The target is the copper-sensing transcriptional repressor CsoR, from unclassified Candidatus Bipolaricaulota.

Target sequence: MNSSSSLRDDPKLKAQIVRQLRTAEGHLTGIRKMVEEEQYCVDILKQIAAVQGIISRAARILAHAHTLHCVRNAIQQGRGEAAIDELFEALKYLKHF

Starting minibinder: MSEEELRDAKRRARRRARAADRRLEALRALPPGQEAERERLIDEILANLDAMIDIIFDPGADQ

The two are predicted to dock like this:
């Protein structure tokens, strides 16, 4: 079964997700340096939480885009049950569900 | 977030998934030639899945 990709069909979405992930990469580099400099742990934890927020926002946008484009197509082709299961399993991996 | 809030969010997310599944069952049972109803059911399935996603990513946001 071939899955279509919302990233392939939406270059603006792809660019948005890449930008968000690049921002998270830069933030992580800064956090590592804060640890190496032995900065106050609460300040480091706040920065870690900020990165978690960036990644979570990217994942949420991607999940909505996947639902709109890939799950809709799968439902129309009679594969909706499998597509919904796949979405739920992916989200369960990301959260404590 | 409290353990109770997380358990409540899990129940709400599962309820949305089941609502989507029930509509998928209704879609499969729909007689041919009812395209408006078919599209309405598909839209409802996607809306329930979008709501499930929002609950999973922000369990306390329904306040």
């Amino acid at each position: 079964m071939n899955s279509s990709s919302s990233l392939r069909d939406d270059p603006k979405l792809k660019a948005q997700i890449v930008r968000q992930l690049r921002t998270a990469e830069g933030h992580l580099t800064g956090i590592r340096k804060m640890v190496e400099e032995e900065q106050y742990c609460v300040d480091i934890l706040k920065q870690i939480a900020a990165v978690q927020g960036i990644i979570s926002r990217a994942a949420r946008i991607l999940a909505h885009a996947h639902t709109l484009h890939c799950v809709r197509n799968a439902i129309q082709q009679g594969r909706g049950e499998a597509a919904i299961d796949e979405l739920f399993e992916a989200l369960k991996y990301l959260k404590h569900f | 977030m409290s353990e109770e809030e997380l358990r409540d969010a899990k129940r709400r997310a599962r309820r949305r998934a089941r609502a989507a599944d029930r509509r998928l069952e209704a879609l499969r049972a729909l007689p041919p030639g009812q395209e408006a109803e078919r599209e309405r059911l598909i839209d409802e399935i996607l809306a329930n899945l979008d709501a499930m996603i929002d609950i999973i990513f922000d369990p306390g946001a329904d306040q």

All structures and binding outcomes here are computed predictions, not laboratory measurements.

## Mutant 1: E39A/L46Y

Problem: On the binder's second helix, Glu39 forms a salt bridge with target Arg72, and Leu46 rests against target Thr67 and Arg72. What does E39A/L46Y do?

Solution: Computed binding goes down sharply, and no reliable complex emerges. The lost charge, the bulkier ring or both could be responsible. The starting design stays.

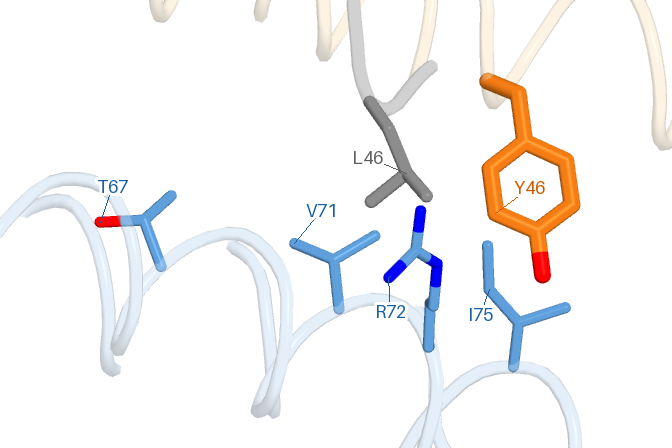
L46Y beside target Thr67, Val71, Arg72 and Ile75, with the old side chain gray, the new one orange and target residues blue. The close-ups each come from a single predicted structure, whose polar contacts are dashed; the text follows the consensus of the predictions, so the two can differ.

## Mutant 2: M52K

Problem: Met52, on the same binder helix, lies against target Leu87 and Phe88. How does M52K fare?

Solution: The mutant is a far poorer predicted binder and is dropped. Its placement is uncertain, but lysine probably brings an unpaired charge into a greasy patch.

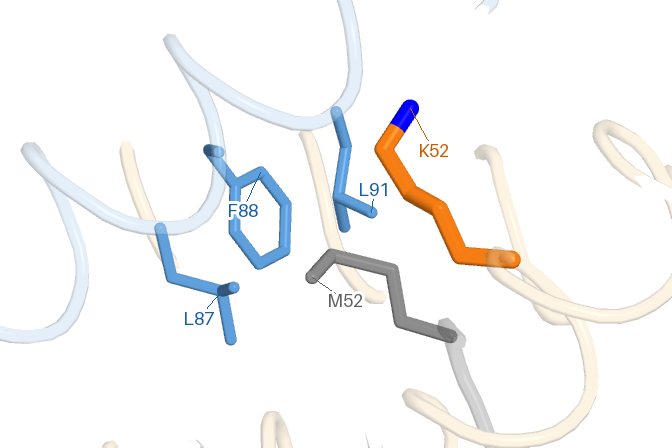
M52K with target Leu87, Phe88 and Leu91.

## Mutant 3: D43E

Problem: Asp43, in the binder's second helix, also pairs with target Arg72. What happens when D43E lengthens it by one carbon?

Solution: The modelled interaction gets weaker, so aspartate stays. There is no dependable structure to inspect, though the salt bridge may need a particular reach as well as a negative charge.

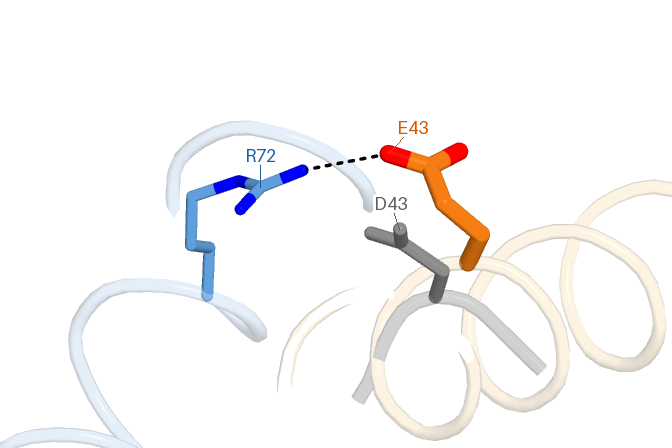
D43E next to target Arg72.

## Mutant 4: L24K/E39F

Problem: Leu24, in the binder's first helix, sits against target Gly80 and Glu81, while binder Glu39 pairs with target Arg72. What follows from L24K/E39F?

Solution: It underperforms badly in silico and is discarded, its binding arrangement unresolved. Losing either leucine's packing or the salt bridge could explain this.

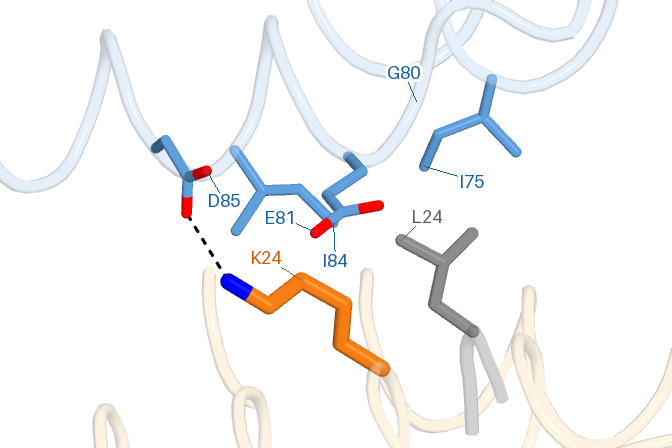
L24K among target Ile75, Gly80, Glu81, Ile84 and Asp85.

## Mutant 5: A13G/D58M

Problem: The binder's first-helix Ala13 grazes target Phe97, and its loop residue Asp58 brushes target Arg60. Does A13G/D58M change anything?

Solution: Computed binding goes down, and neither replacement is kept. The complex cannot be modelled with confidence. Glycine may loosen the helix, or removing the acid may reduce attraction to target Arg60.

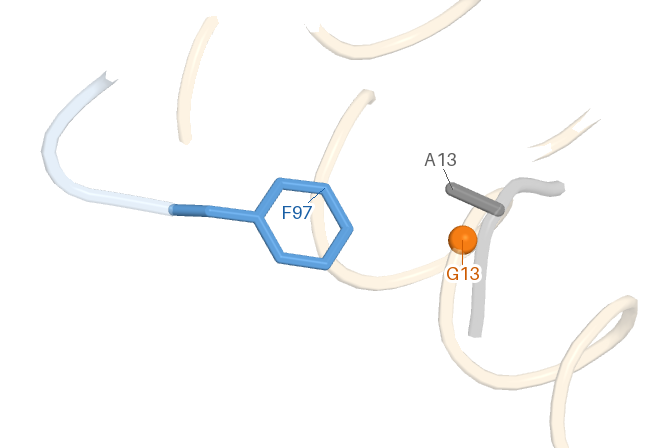
A13G near target Phe97.

## Mutant 6: D50L/M52V

Problem: In the binder's second helix, Asp50 leans on and hydrogen-bonds to target His64, while Met52 meets target Leu87 and Phe88. How does D50L/M52V compare?

Solution: The modelled interaction gets much stronger, making this the best design so far. Leu50 covers target His64, Thr67 and Leu68, and Val52 still reaches target Phe88. Binder Ala17 and Leu49 also gain contact with that ring, and binder Arg38 hydrogen-bonds to the backbone of target Gln76, although binder Phe57 loses target Leu91. Leucine plausibly suits this largely nonpolar patch better than a charge does, but neither replacement can be credited separately.

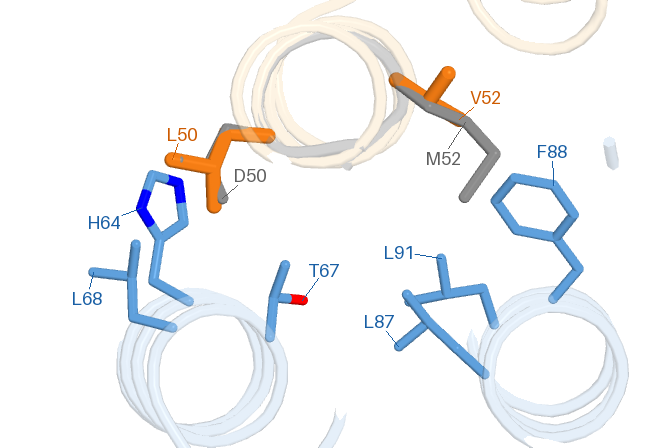
D50L/M52V with target His64, Thr67, Leu68, Leu87, Phe88 and Leu91.

## Mutant 7: R28K/R38Q

Problem: The binder now carries D50L/M52V. Its first-helix Arg28 forms a salt bridge with target Glu81, and its second-helix Arg38 bonds to the backbone of target Gln76. What does R28K/R38Q bring?

Solution: Computed binding is essentially unchanged, and both arginines stay. Lys28 preserves the salt bridge, while Gln38 makes no lasting contact, suggesting that the backbone bond contributes little.

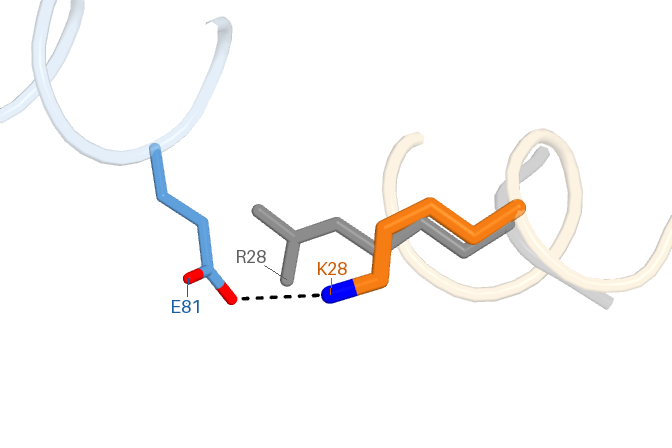
R28K beside target Glu81.

## Mutant 8: I53L

Problem: Ile53, in the binder's second helix, nestles against target Ala63, His64 and Leu91. What comes of I53L, a swap between isomers?

Solution: Predicted binding falls steeply, leaving no trustworthy pose, and isoleucine is retained. The two side chains are equal in size, so the position of the branch probably matters.

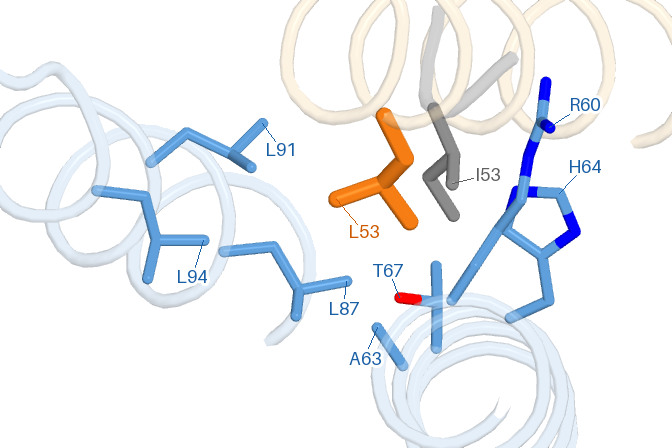
I53L among target Arg60, Ala63, His64, Thr67, Leu87, Leu91 and Leu94.

## Mutant 9: L49Y

Problem: One helical turn earlier, binder Leu49 touches target Thr67, Ile84 and Phe88. How does L49Y perform?

Solution: It is a much poorer predicted binder and is set aside. No clear docking emerges, perhaps because the rigid ring and its hydroxyl fit poorly in a snug, mostly nonpolar space.

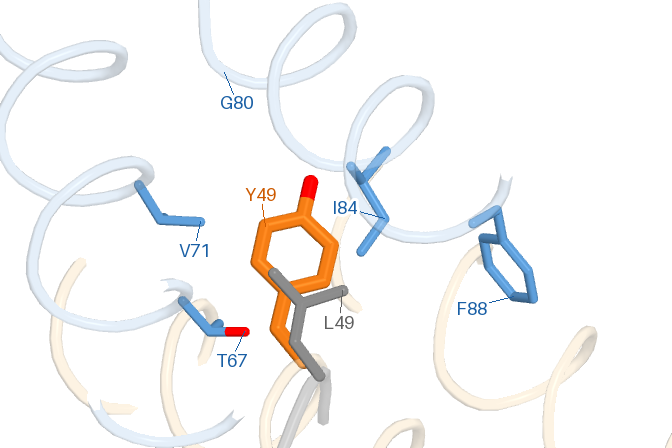
L49Y with target Thr67, Val71, Gly80, Ile84 and Phe88.

## Mutant 10: I42E/I56M

Problem: Along the binder's second helix, Ile42 skims target Arg72, Ile75 and Gln76, while Ile56 presses against target Leu91, Lys95 and Phe97. What is the effect of I42E/I56M?

Solution: The modelled interaction gets far weaker and its geometry becomes uncertain, so both isoleucines remain. A charge near target Ile75 or a floppier side chain at binder position 56 might be the cause.

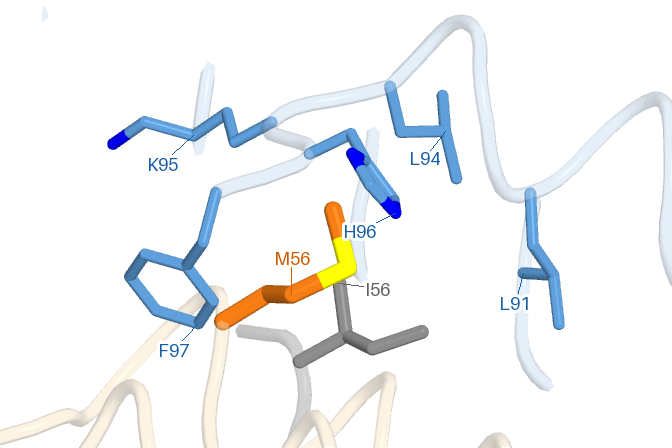
I56M near target Leu91, Leu94, Lys95, His96 and Phe97.

## Mutant 11: K10L

Problem: Lys10, in the binder's first helix, lies along target Phe97. What does the nonpolar replacement K10L do?

Solution: The mutant underperforms in silico and is not adopted. Leu10 still touches the same ring, so the contacts do not explain the decline.

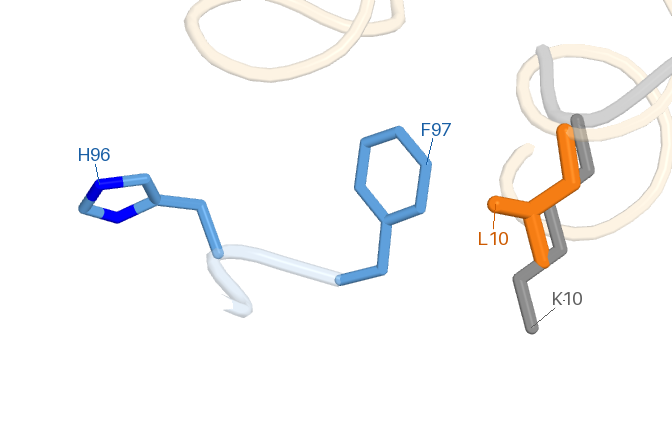
K10L beside target His96 and Phe97.

## Mutant 12: L24G/V52P

Problem: Binder Leu24 meets target Gly80 and Glu81, and binder Val52 meets target Phe88. How does L24G/V52P, with a replacement in each helix, turn out?

Solution: Computed binding drops heavily, with no credible complex, and the pair is rejected. Glycine removes a side chain and proline interrupts helical hydrogen bonding, so both packing and folding may suffer.

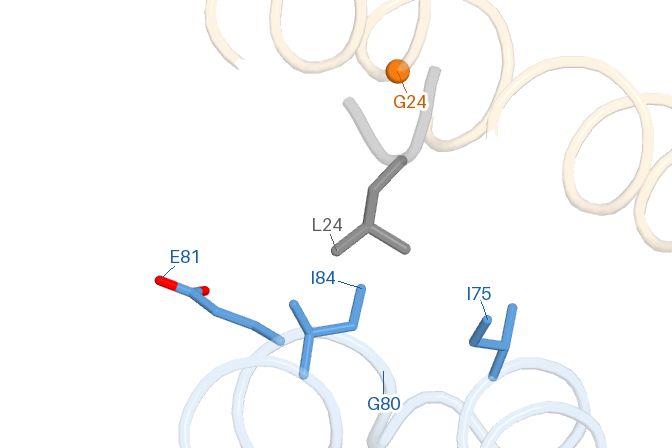
L24G, laid onto the earlier design's pose, with target Ile75, Gly80, Glu81 and Ile84.

## Mutant 13: L46S

Problem: Binder Leu46 rests against target Thr67 and Arg72. What if L46S makes it small and polar?

Solution: The result is a far poorer predicted binder, so leucine stays. The pose is unreliable, but serine likely leaves a gap in the packing.

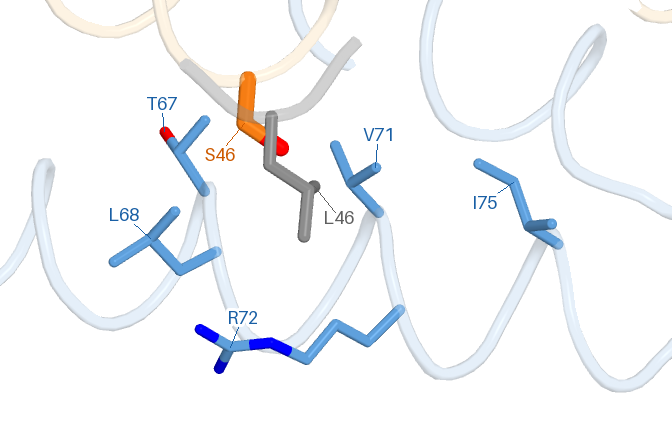
L46S among target Thr67, Leu68, Val71, Arg72 and Ile75.

## Mutant 14: K10I/I53L

Problem: Binder Lys10 contacts target Phe97, and binder Ile53 contacts target Ala63, His64 and Leu91. What happens with K10I/I53L?

Solution: It greatly underperforms the best design so far in silico and is dropped. Ile10 has no stable partner, while Leu53 keeps isoleucine's neighbors. Binder Asp54 and Phe57 lose their packing against target Arg60 and Ser56, respectively. Since I53L was very costly alone, it may account for much of this, perhaps by shifting the helix's end.

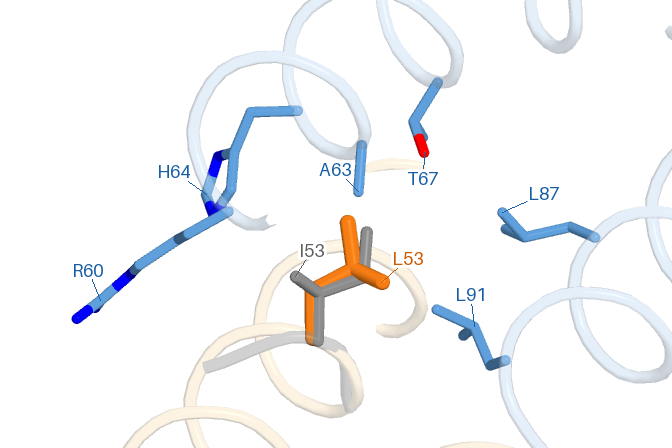
I53L with target Arg60, Ala63, His64, Thr67, Leu87 and Leu91.

## Mutant 15: D58G

Problem: The binder's loop residue Asp58 makes only glancing contact with target Arg60. Does D58G matter?

Solution: The modelled interaction gets weaker, and aspartate is kept. Gly58 has no consistent contact with the target. Both mutants lacking this acid decline, which hints at a useful electrostatic pull even without a close salt bridge.

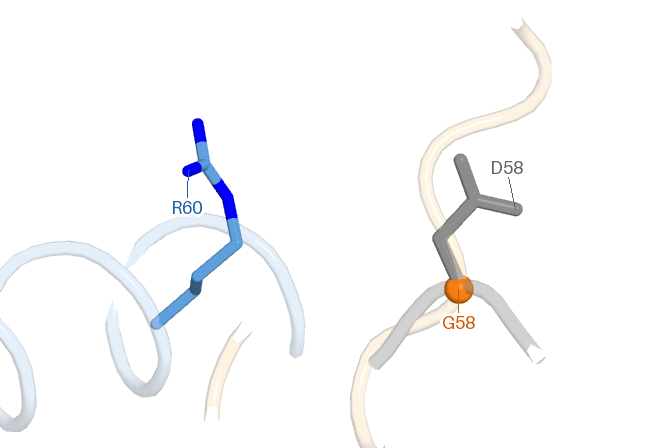
D58G near target Arg60.

## Mutant 16: L46F

Problem: L46F puts a nonpolar ring where binder Leu46 meets target Thr67 and Arg72. How does it fare?

Solution: Computed binding goes far down, with no well-defined complex, and leucine stays again. Together with the serine and tyrosine mutants, this suggests that the site needs leucine's size and shape as well as its greasiness.

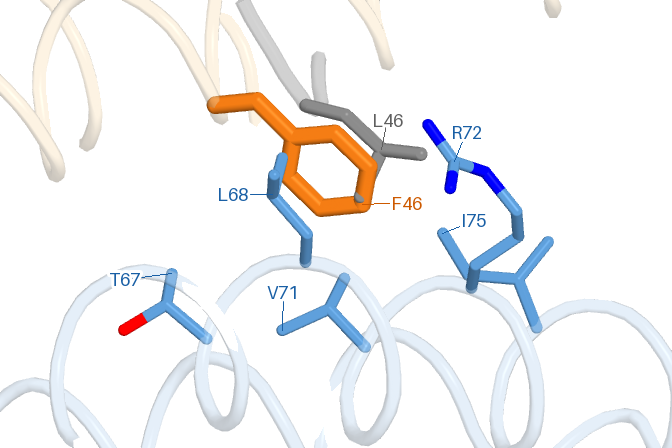
L46F beside target Thr67, Leu68, Val71, Arg72 and Ile75.

## Mutant 17: D21R

Problem: Asp21, in the binder's first helix, has no regular partner on the target. What does the charge reversal D21R do?

Solution: It outperforms the best design so far in silico and is kept. Arg21 forms a salt bridge with target Asp85 and lies against target Phe88, while binder Arg38 loses its bond to target Gln76. Arginine probably turns repulsion from an acidic patch into attraction, and its length lets it reach the ring.

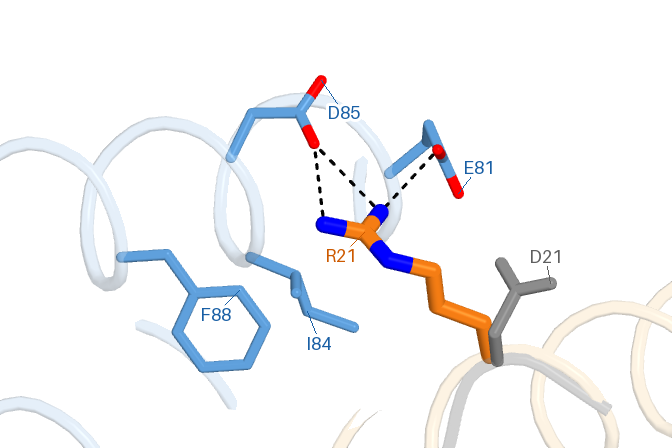
D21R with target Glu81, Ile84, Asp85 and Phe88.

## The final design

The best design overall carries D21R/D50L/M52V. It is a far better predicted binder than the starting design, and its interface is modelled with confidence.

Final sequence: MSEEELRDAKRRARRRARAARRRLEALRALPPGQEAERERLIDEILANLLAVIDIIFDPGADQ

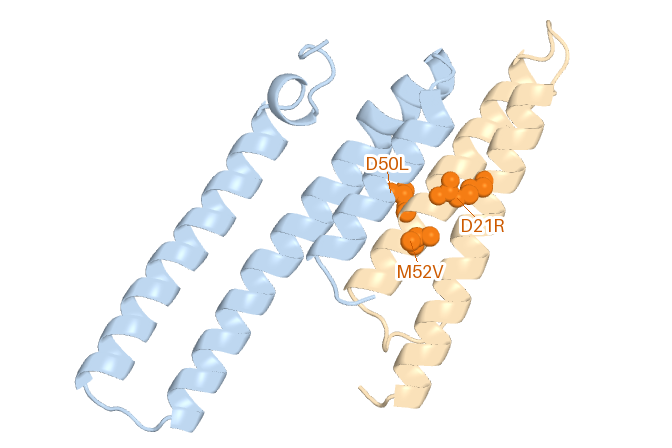
The whole final complex, with the target pale blue, the binder pale orange and the side chains changed by D21R/D50L/M52V as orange spheres.

## What this target wants

The predictions favor a closely fitted nonpolar face on the binder's second helix. Leu46, Leu49 and Leu50 gather around target Thr67, Val52 meets target Phe88, and Ile53 fits against target Ala63, His64 and Leu91. Binder Ile56 and Phe57 extend this face toward target Phe97 and Arg60. Shape appears especially important at binder positions 46, 49 and 53, while Leu50 and Val52 are supported only as a pair.

Around that face, the models prefer complementary charges: binder Glu39 and Asp43 for target Arg72, binder Asp54 and probably Asp58 for target Arg60, and binder Arg21 for target Asp85. On the binder's first helix, Lys10 and Leu24 seem worth keeping, and position 28 appears to accept arginine or lysine.

The predictions argue against aromatic rings or serine at binder position 46, tyrosine at 49, lysine at 52 and, less certainly, glycine or proline within the helices. Even conservative replacements deserve caution, since D43E lowers computed binding and I53L lowers it greatly.